# Designing a minibinder against GldH

A tryptophan lies on one strand of GldH, a gliding motility-associated lipoprotein from Bacteroidaceae, offering its broad ring to an 89-residue minibinder. The structures here are models, and every statement about binding is a prediction drawn from the modelled interface, with nothing measured.

Target sequence: MRRSCKQFIQLFFLLPAALLSAAGCHAPRGYHAFQSLPTDGWKRGDTLLFTLPRQTEPQHYHARIEVRHTGDFPYRSLWLVVSRNTVDSLTFRTDTIECVLTDPNGHFDGDGINNLYQKSFPLPDLTLPAGFTPTVKIAHHLQDRYLTGITDVGIRLY

Starting binder: MSIIAVFDEARGRIKQLIIQLPVGSAFSAEVRRESLSDGRIRLRVEIRDDGRLRAVTLTAPAADASAFSVSREGDTIYLKGLTLEEVEE

Predicted complex (target, then binder):
Amino acid sequence: MRRSCKQFIQLFFLLPAALLSAAGCHAPRGYHAFQSLPTDGWKRGDTLLFTLPRQTEPQHYHARIEVRHTGDFPYRSLWLVVSRNTVDSLTFRTDTIECVLTDPNGHFDGDGINNLYQKSFPLPDLTLPAGFTPTVKIAHHLQDRYLTGITDVGIRLY
Amino acid sequence: MSIIAVFDEARGRIKQLIIQLPVGSAFSAEVRRESLSDGRIRLRVEIRDDGRLRAVTLTAPAADASAFSVSREGDTIYLKGLTLEEVEE
């Protein structure tokens, strides 16, 4: 869900969560953050941006995408285009990822209750560079102008 | 219906095409092949849903014709092994 942060209270409310995830009192390695999609749909072409933590030396991570969705999602799979500049700051590499949200019988099989589901999917491992702050960009790769049923998309590095 | 192309950037080709209908759709699908005069192959995936016919047309080099596969998982059709030059709805 993209929020128009015209009000200080909303920005202030969101800031503590981001600071906790990114602040690092030189905390354990990793990254885990979500971006919300609007209730009226994820517009084709709208890109979610994830700023990954800067490293002092190159560090290798396992990576996963996490998807939160409702029963309004219409298809078997969410397809994502994931672009990142983790090798050098000027070059984005792109992968197309299938996030299968149903079992073979067409029922959503993610973790959840009451029409709210979460499911995790592997990404290729990432080596985060020293010396710059890389970005991951995620957009849906379906033809729907406004894709319904996706509430949040997250990245987890560990 | 959504059509997804998975691109293999290392090889400069589309490695997979996916045709996805809403979960619970009752449809039939048929793949028809024809050889073009310039040596390419045209593949036409015809999807019939409640009397309506939709088609996705693919054009690929003749060398790909023996390497491609078509499979179906529920309401999704997967096409692999193509070096796609054009994809049309």

That tryptophan is the target's Trp79, covered by the binder's Ile4, Val6 and Ile18. The binder's first strand makes backbone hydrogen bonds to target His141 and Gln143, while a binder loop meets target Pro74 and Tyr75. Each variant is compared with the parent sequence, the best design up to that point.

## The edge near Arg76 and the loops around Tyr75

The first variant is Tyr78Glu/Glu89Leu. Binder Tyr78 hydrogen-bonds to target Arg76 and Glu98, while Glu89 only grazes Gln143. Predicted affinity is essentially unchanged, and the parent stays. Glu78 makes no lasting contact and binder Glu73 loses its hold on Arg76, suggesting that this edge contributes little.

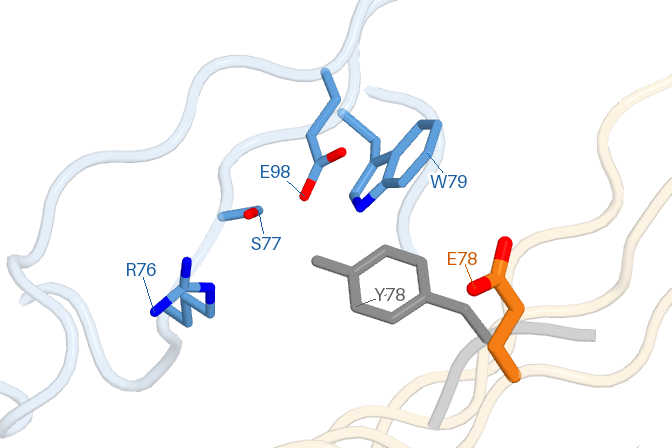
Tyr78Glu near Arg76, Trp79 and Glu98, with the old side chain gray, the new one orange and target residues blue. Dashes in these pictures mark polar contacts in a single prediction; the description keeps to bonds found in a majority of the models.

Val23Ile alters a loop residue that shares a backbone hydrogen bond with target Pro74 and rests against Tyr75 and Gly106. The variant ranks better and becomes the parent. Ile23 keeps the hydrogen bond and lies against Pro74, Tyr75 and Phe108, so its extra carbon probably fills a hydrophobic recess more completely.

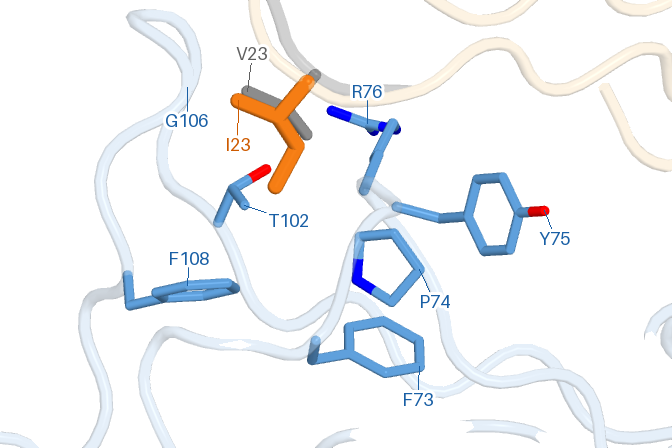
Val23Ile among target Pro74, Tyr75, Gly106 and Phe108.

Next comes Met1Val/Pro22Phe. Met1 brushes target Tyr75 and Gln143, and Pro22 sits against Tyr75. The modelled interaction gets much weaker. Phe22 reaches both Pro74 and Tyr75, but the binder shifts position. The loop may need proline's rigidity, though Val1 could share the blame.

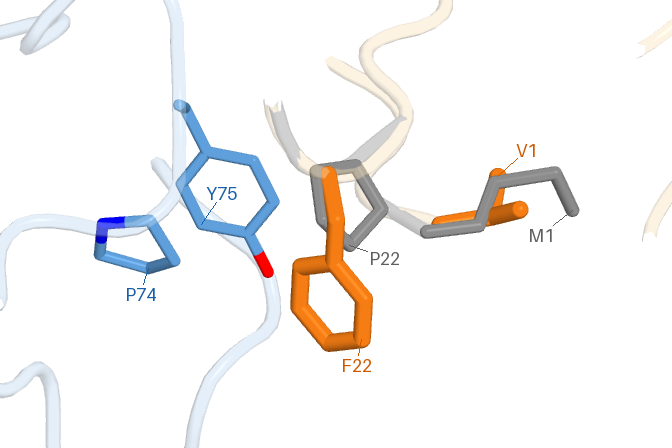
Pro22Phe and Met1Val, with target Pro74 and Tyr75.

Ile3Gln/Ile23Trp/Thr76Asp changes Ile3, which lies along target Gln143, Ile23 in its recess, and Thr76, which skims Arg76. It scores far below the parent, and the model cannot place it reliably. Tryptophan may be too bulky for the recess, but the replacements cannot be judged separately.

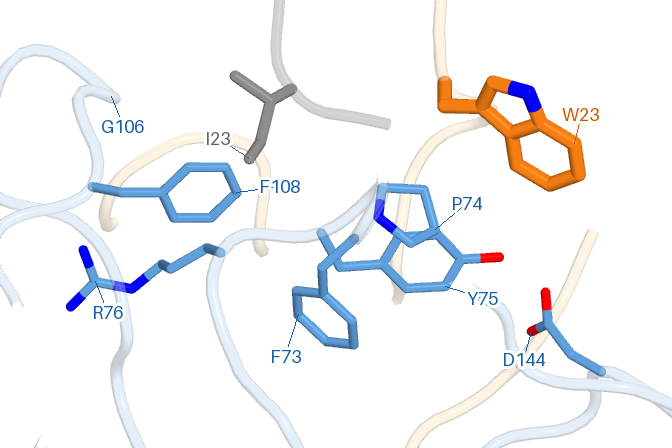
Ile23Trp laid onto the parent's pose near Pro74, Tyr75 and Phe108.

In Gln20Leu/Pro22Phe, both original residues touch target Tyr75, and Gln20 also hydrogen-bonds to the backbone of Ser77. Predicted affinity decreases sharply, with no trustworthy binding position. Leucine cannot make that side-chain hydrogen bond, and phenylalanine again displaces the proline. Either could be responsible.

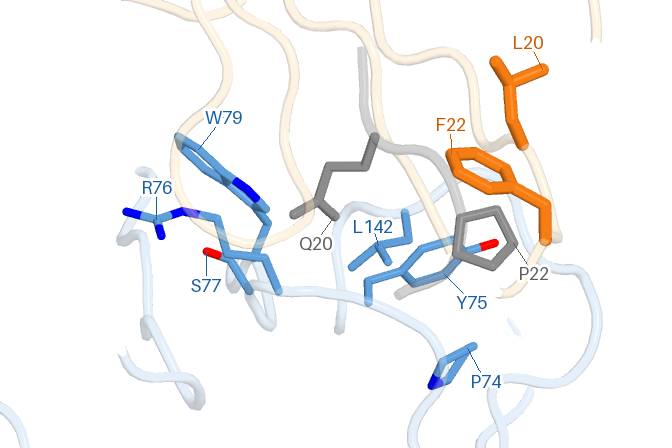
Gln20Leu/Pro22Phe laid onto the parent's pose beside Tyr75 and Ser77.

## Trp79 and the patches beside it

Ile18Asn replaces one of the binder side chains covering target Trp79. It ranks far worse. Asn18 still touches the ring, but a polar amide is probably a poor partner for that nonpolar face. Elsewhere, binder Glu73 gains a salt bridge to Arg76, while Tyr78 stops leaning on Glu98.

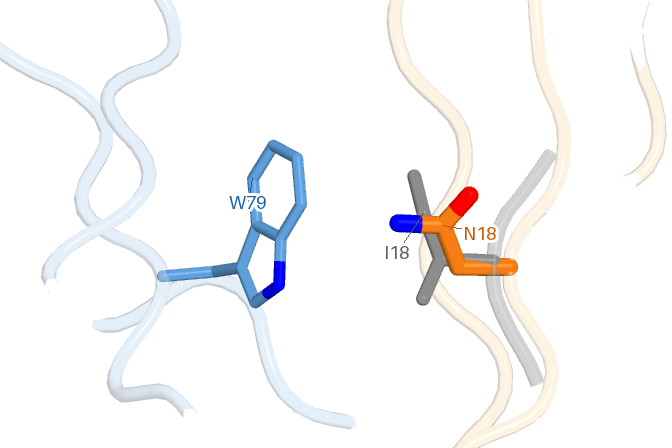
Ile18Asn against target Trp79.

Ile23Ala shortens the side chain that meets target Pro74, Tyr75 and Phe108. This variant is predicted to bind far more weakly, and its placement is uncertain. A lone methyl group likely leaves the recess too empty to anchor the loop.

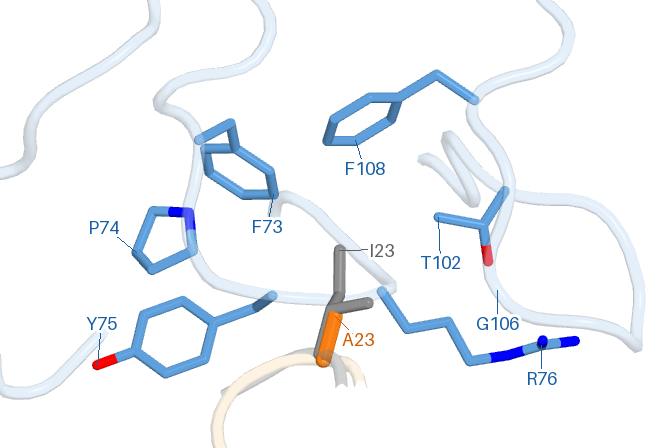
Ile23Ala near target Pro74, Tyr75 and Phe108.

Ser2Asp/Gln20Ser changes two polar residues. Ser2 touches target Leu142 and hydrogen-bonds to the Gln143 backbone, while Gln20 links Tyr75 and Ser77. The modelled interaction weakens greatly. Asp2 keeps its hydrogen bond and adds one to Tyr75, but brings negative charge close to Asp144. Ser20 loses Ser77 and hardly reaches Tyr75. Repulsion, lost reach or both may explain the drop.

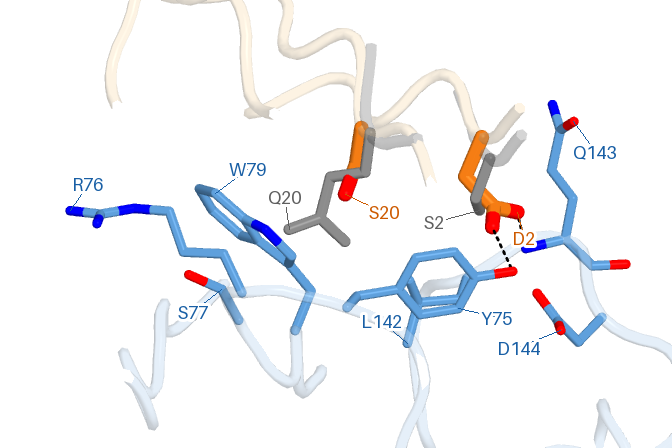
Ser2Asp/Gln20Ser, with target Tyr75, Ser77, Gln143 and Asp144.

Ile4Val/Ile18Val/Leu58Ile trims both isoleucines on target Trp79, of which Ile4 also meets His141. Leu58 is outside the interface. Predicted affinity increases, and all three replacements carry forward. Both valines stay on Trp79, Val4 also touches Leu142, and binder Ile23 now reaches Gly106. Smaller hydrophobic side chains may let the surfaces settle closer, although no single replacement can be credited.

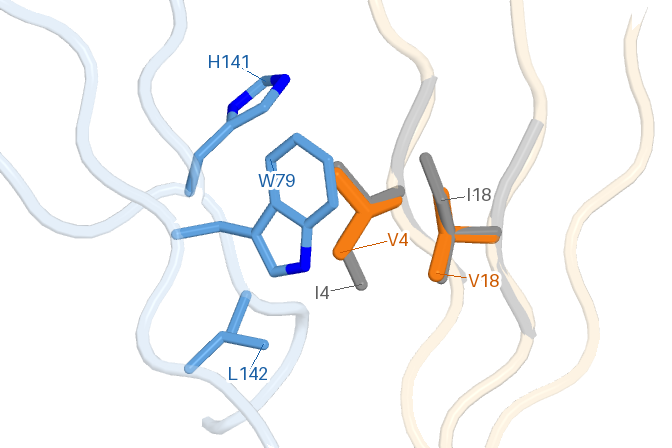
Ile4Val/Ile18Val beside target Trp79, His141 and Leu142.

## The first strand, the loop and the outer surface

Ser2Gly/Ile23Val/Glu89Arg touches three places. Ser2 now contacts target Tyr75 as well as Leu142 and Gln143, Ile23 fills its recess, and Glu89 grazes Gln143. The variant scores well below the parent. Gly2 and Arg89 make no persistent contacts, and Val23 falls short of Phe108. The drop plausibly reflects losing the serine's grip while also undoing the earlier gain at position 23.

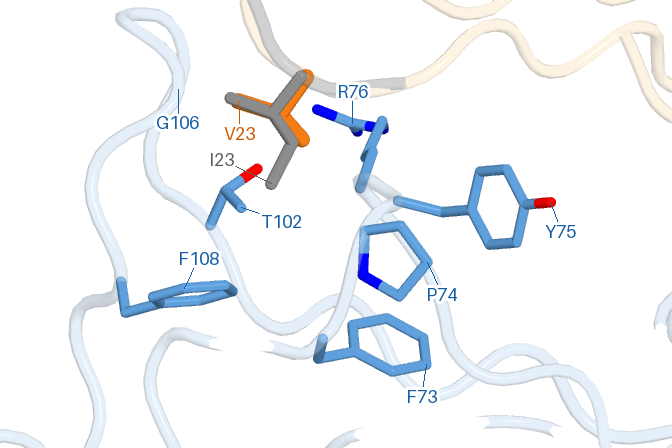
Ile23Val near target Pro74, Tyr75, Gly106 and Phe108.

Asp75Asn removes a charge from a binder loop residue that does not engage the target. It ranks level with the parent, which is retained. Asn75 also stays clear, so the charge seems unimportant here.

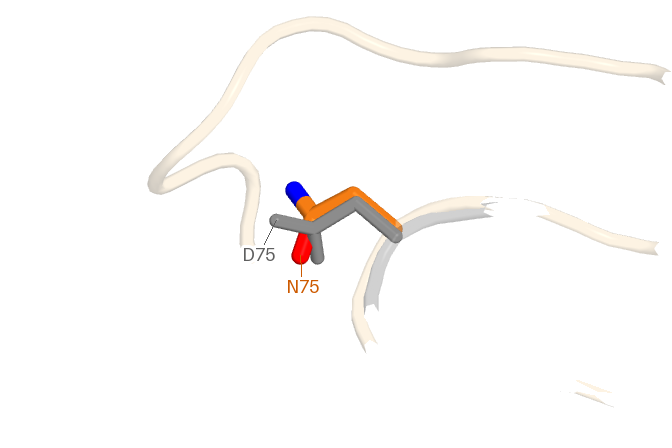
Asp75Asn, with no target residue close enough to draw.

Asp64Ser/Glu86Arg replaces two acidic binder residues, neither in regular contact with GldH. The modelled interaction gets weaker. The new residues stay off the target too, while binder Glu9 gains a hydrogen bond to the Thr94 backbone and approaches the like-charged Asp95. That repulsion might contribute, but the contacts offer no clear explanation.

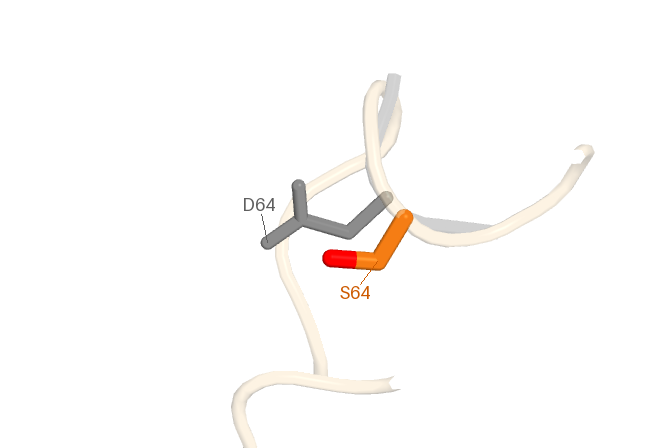
Asp64Ser, with no target residue within drawing range.

Ile23Lys/Glu89Lys puts lysines in place of the isoleucine against target Pro74, Tyr75, Gly106 and Phe108 and the glutamate near Gln143. Predicted affinity decreases. Lys23 keeps much of the packing, reaches Thr102 and hydrogen-bonds to the Gly106 backbone, while Lys89 only brushes Gln143. Lysine's carbon chain may partly mimic isoleucine at the cost of burying charge, though its effect is not isolated.

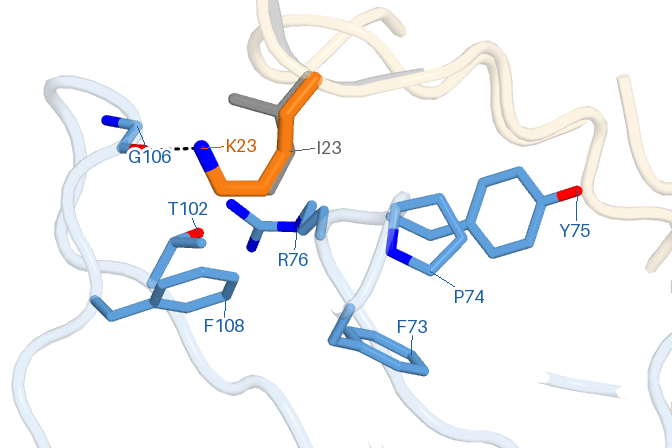
Ile23Lys among target Pro74, Tyr75, Thr102, Gly106 and Phe108.

Ser37Asp changes a binder loop residue away from the interface. Predicted affinity holds steady, and the parent remains. Asp37 likewise finds no partner on the target.

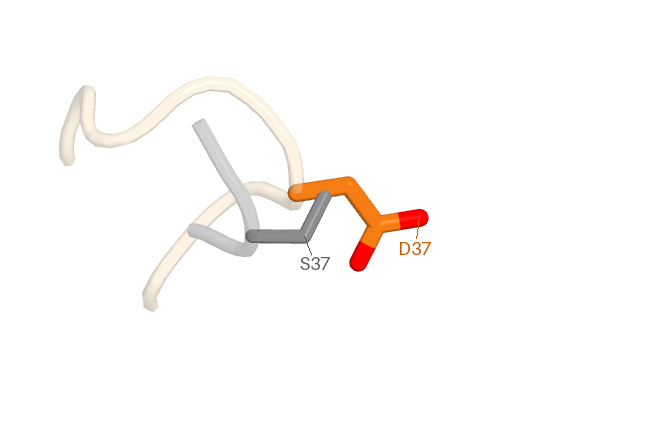
Ser37Asp, with no target residue near enough to show.

Lys80Ser/Leu84Gly shrinks two binder strand residues that have no stable contact with GldH. The variant is predicted to bind more tightly and becomes the parent. Neither new residue engages the target, although binder Gln20 now also rests against Ser77. A subtle adjustment of the fold is possible, but the contacts leave the gain largely unexplained.

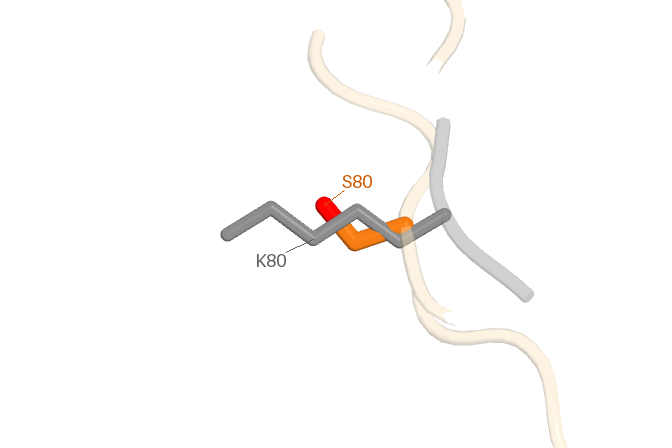
Lys80Ser, with no target residue close enough to appear.

Ser2Trp enlarges the residue tucked against target Tyr75 and Leu142 and hydrogen-bonded to the Gln143 backbone. It ranks much worse. Trp2 merely grazes Gln143, and neighbouring Ile3 loses its packing there. The ring is probably too large for the spot and cannot reproduce serine's hydrogen bond.

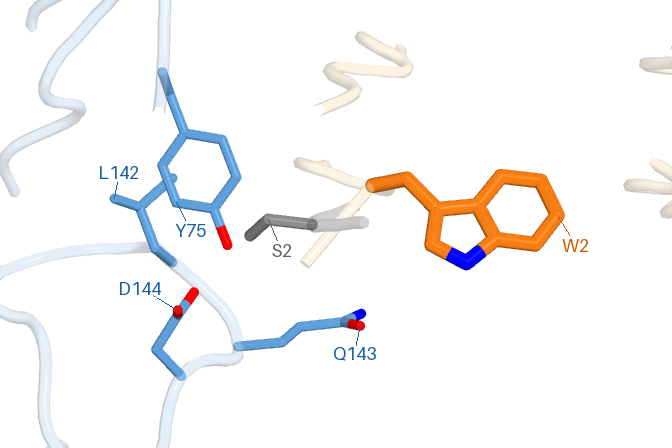
Ser2Trp near target Tyr75, Leu142, Gln143 and Asp144.

## The whole interface

The best design carries Ile4Val/Ile18Val/Val23Ile/Leu58Ile/Lys80Ser/Leu84Gly. It ranks far better than the starting binder, and its interface is predicted with confidence.

Final binder: MSIVAVFDEARGRIKQLVIQLPIGSAFSAEVRRESLSDGRIRLRVEIRDDGRLRAVTITAPAADASAFSVSREGDTIYLSGLTGEEVEE

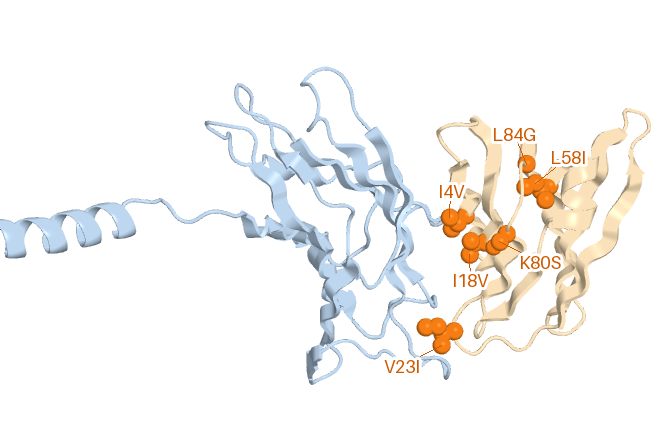
The final complex, with the target pale blue, the binder pale orange and side chains that differ from the start as orange spheres.

The predictions favor a binder whose first strand pairs with target His141 and Gln143 through the backbone at positions 3 and 5, with compact hydrophobic side chains at 4, 6 and 18 covering Trp79. At binder position 23 they favor isoleucine, which spans the recess formed by Pro74, Tyr75, Gly106 and Phe108. Around Tyr75 they favor a small hydrogen-bonding serine at 2, a glutamine long enough to reach Ser77 at 20, and proline at 22, though the evidence for the last two comes from combined replacements. The contacts with Arg76 and Glu98 appear more dispensable.

The clearest things to avoid are a polar amide at 18, alanine at 23 and a bulky ring at 2. With less certainty, the predictions also disfavor acidic residues near the target's Asp144 and very large or charged side chains at binder position 23.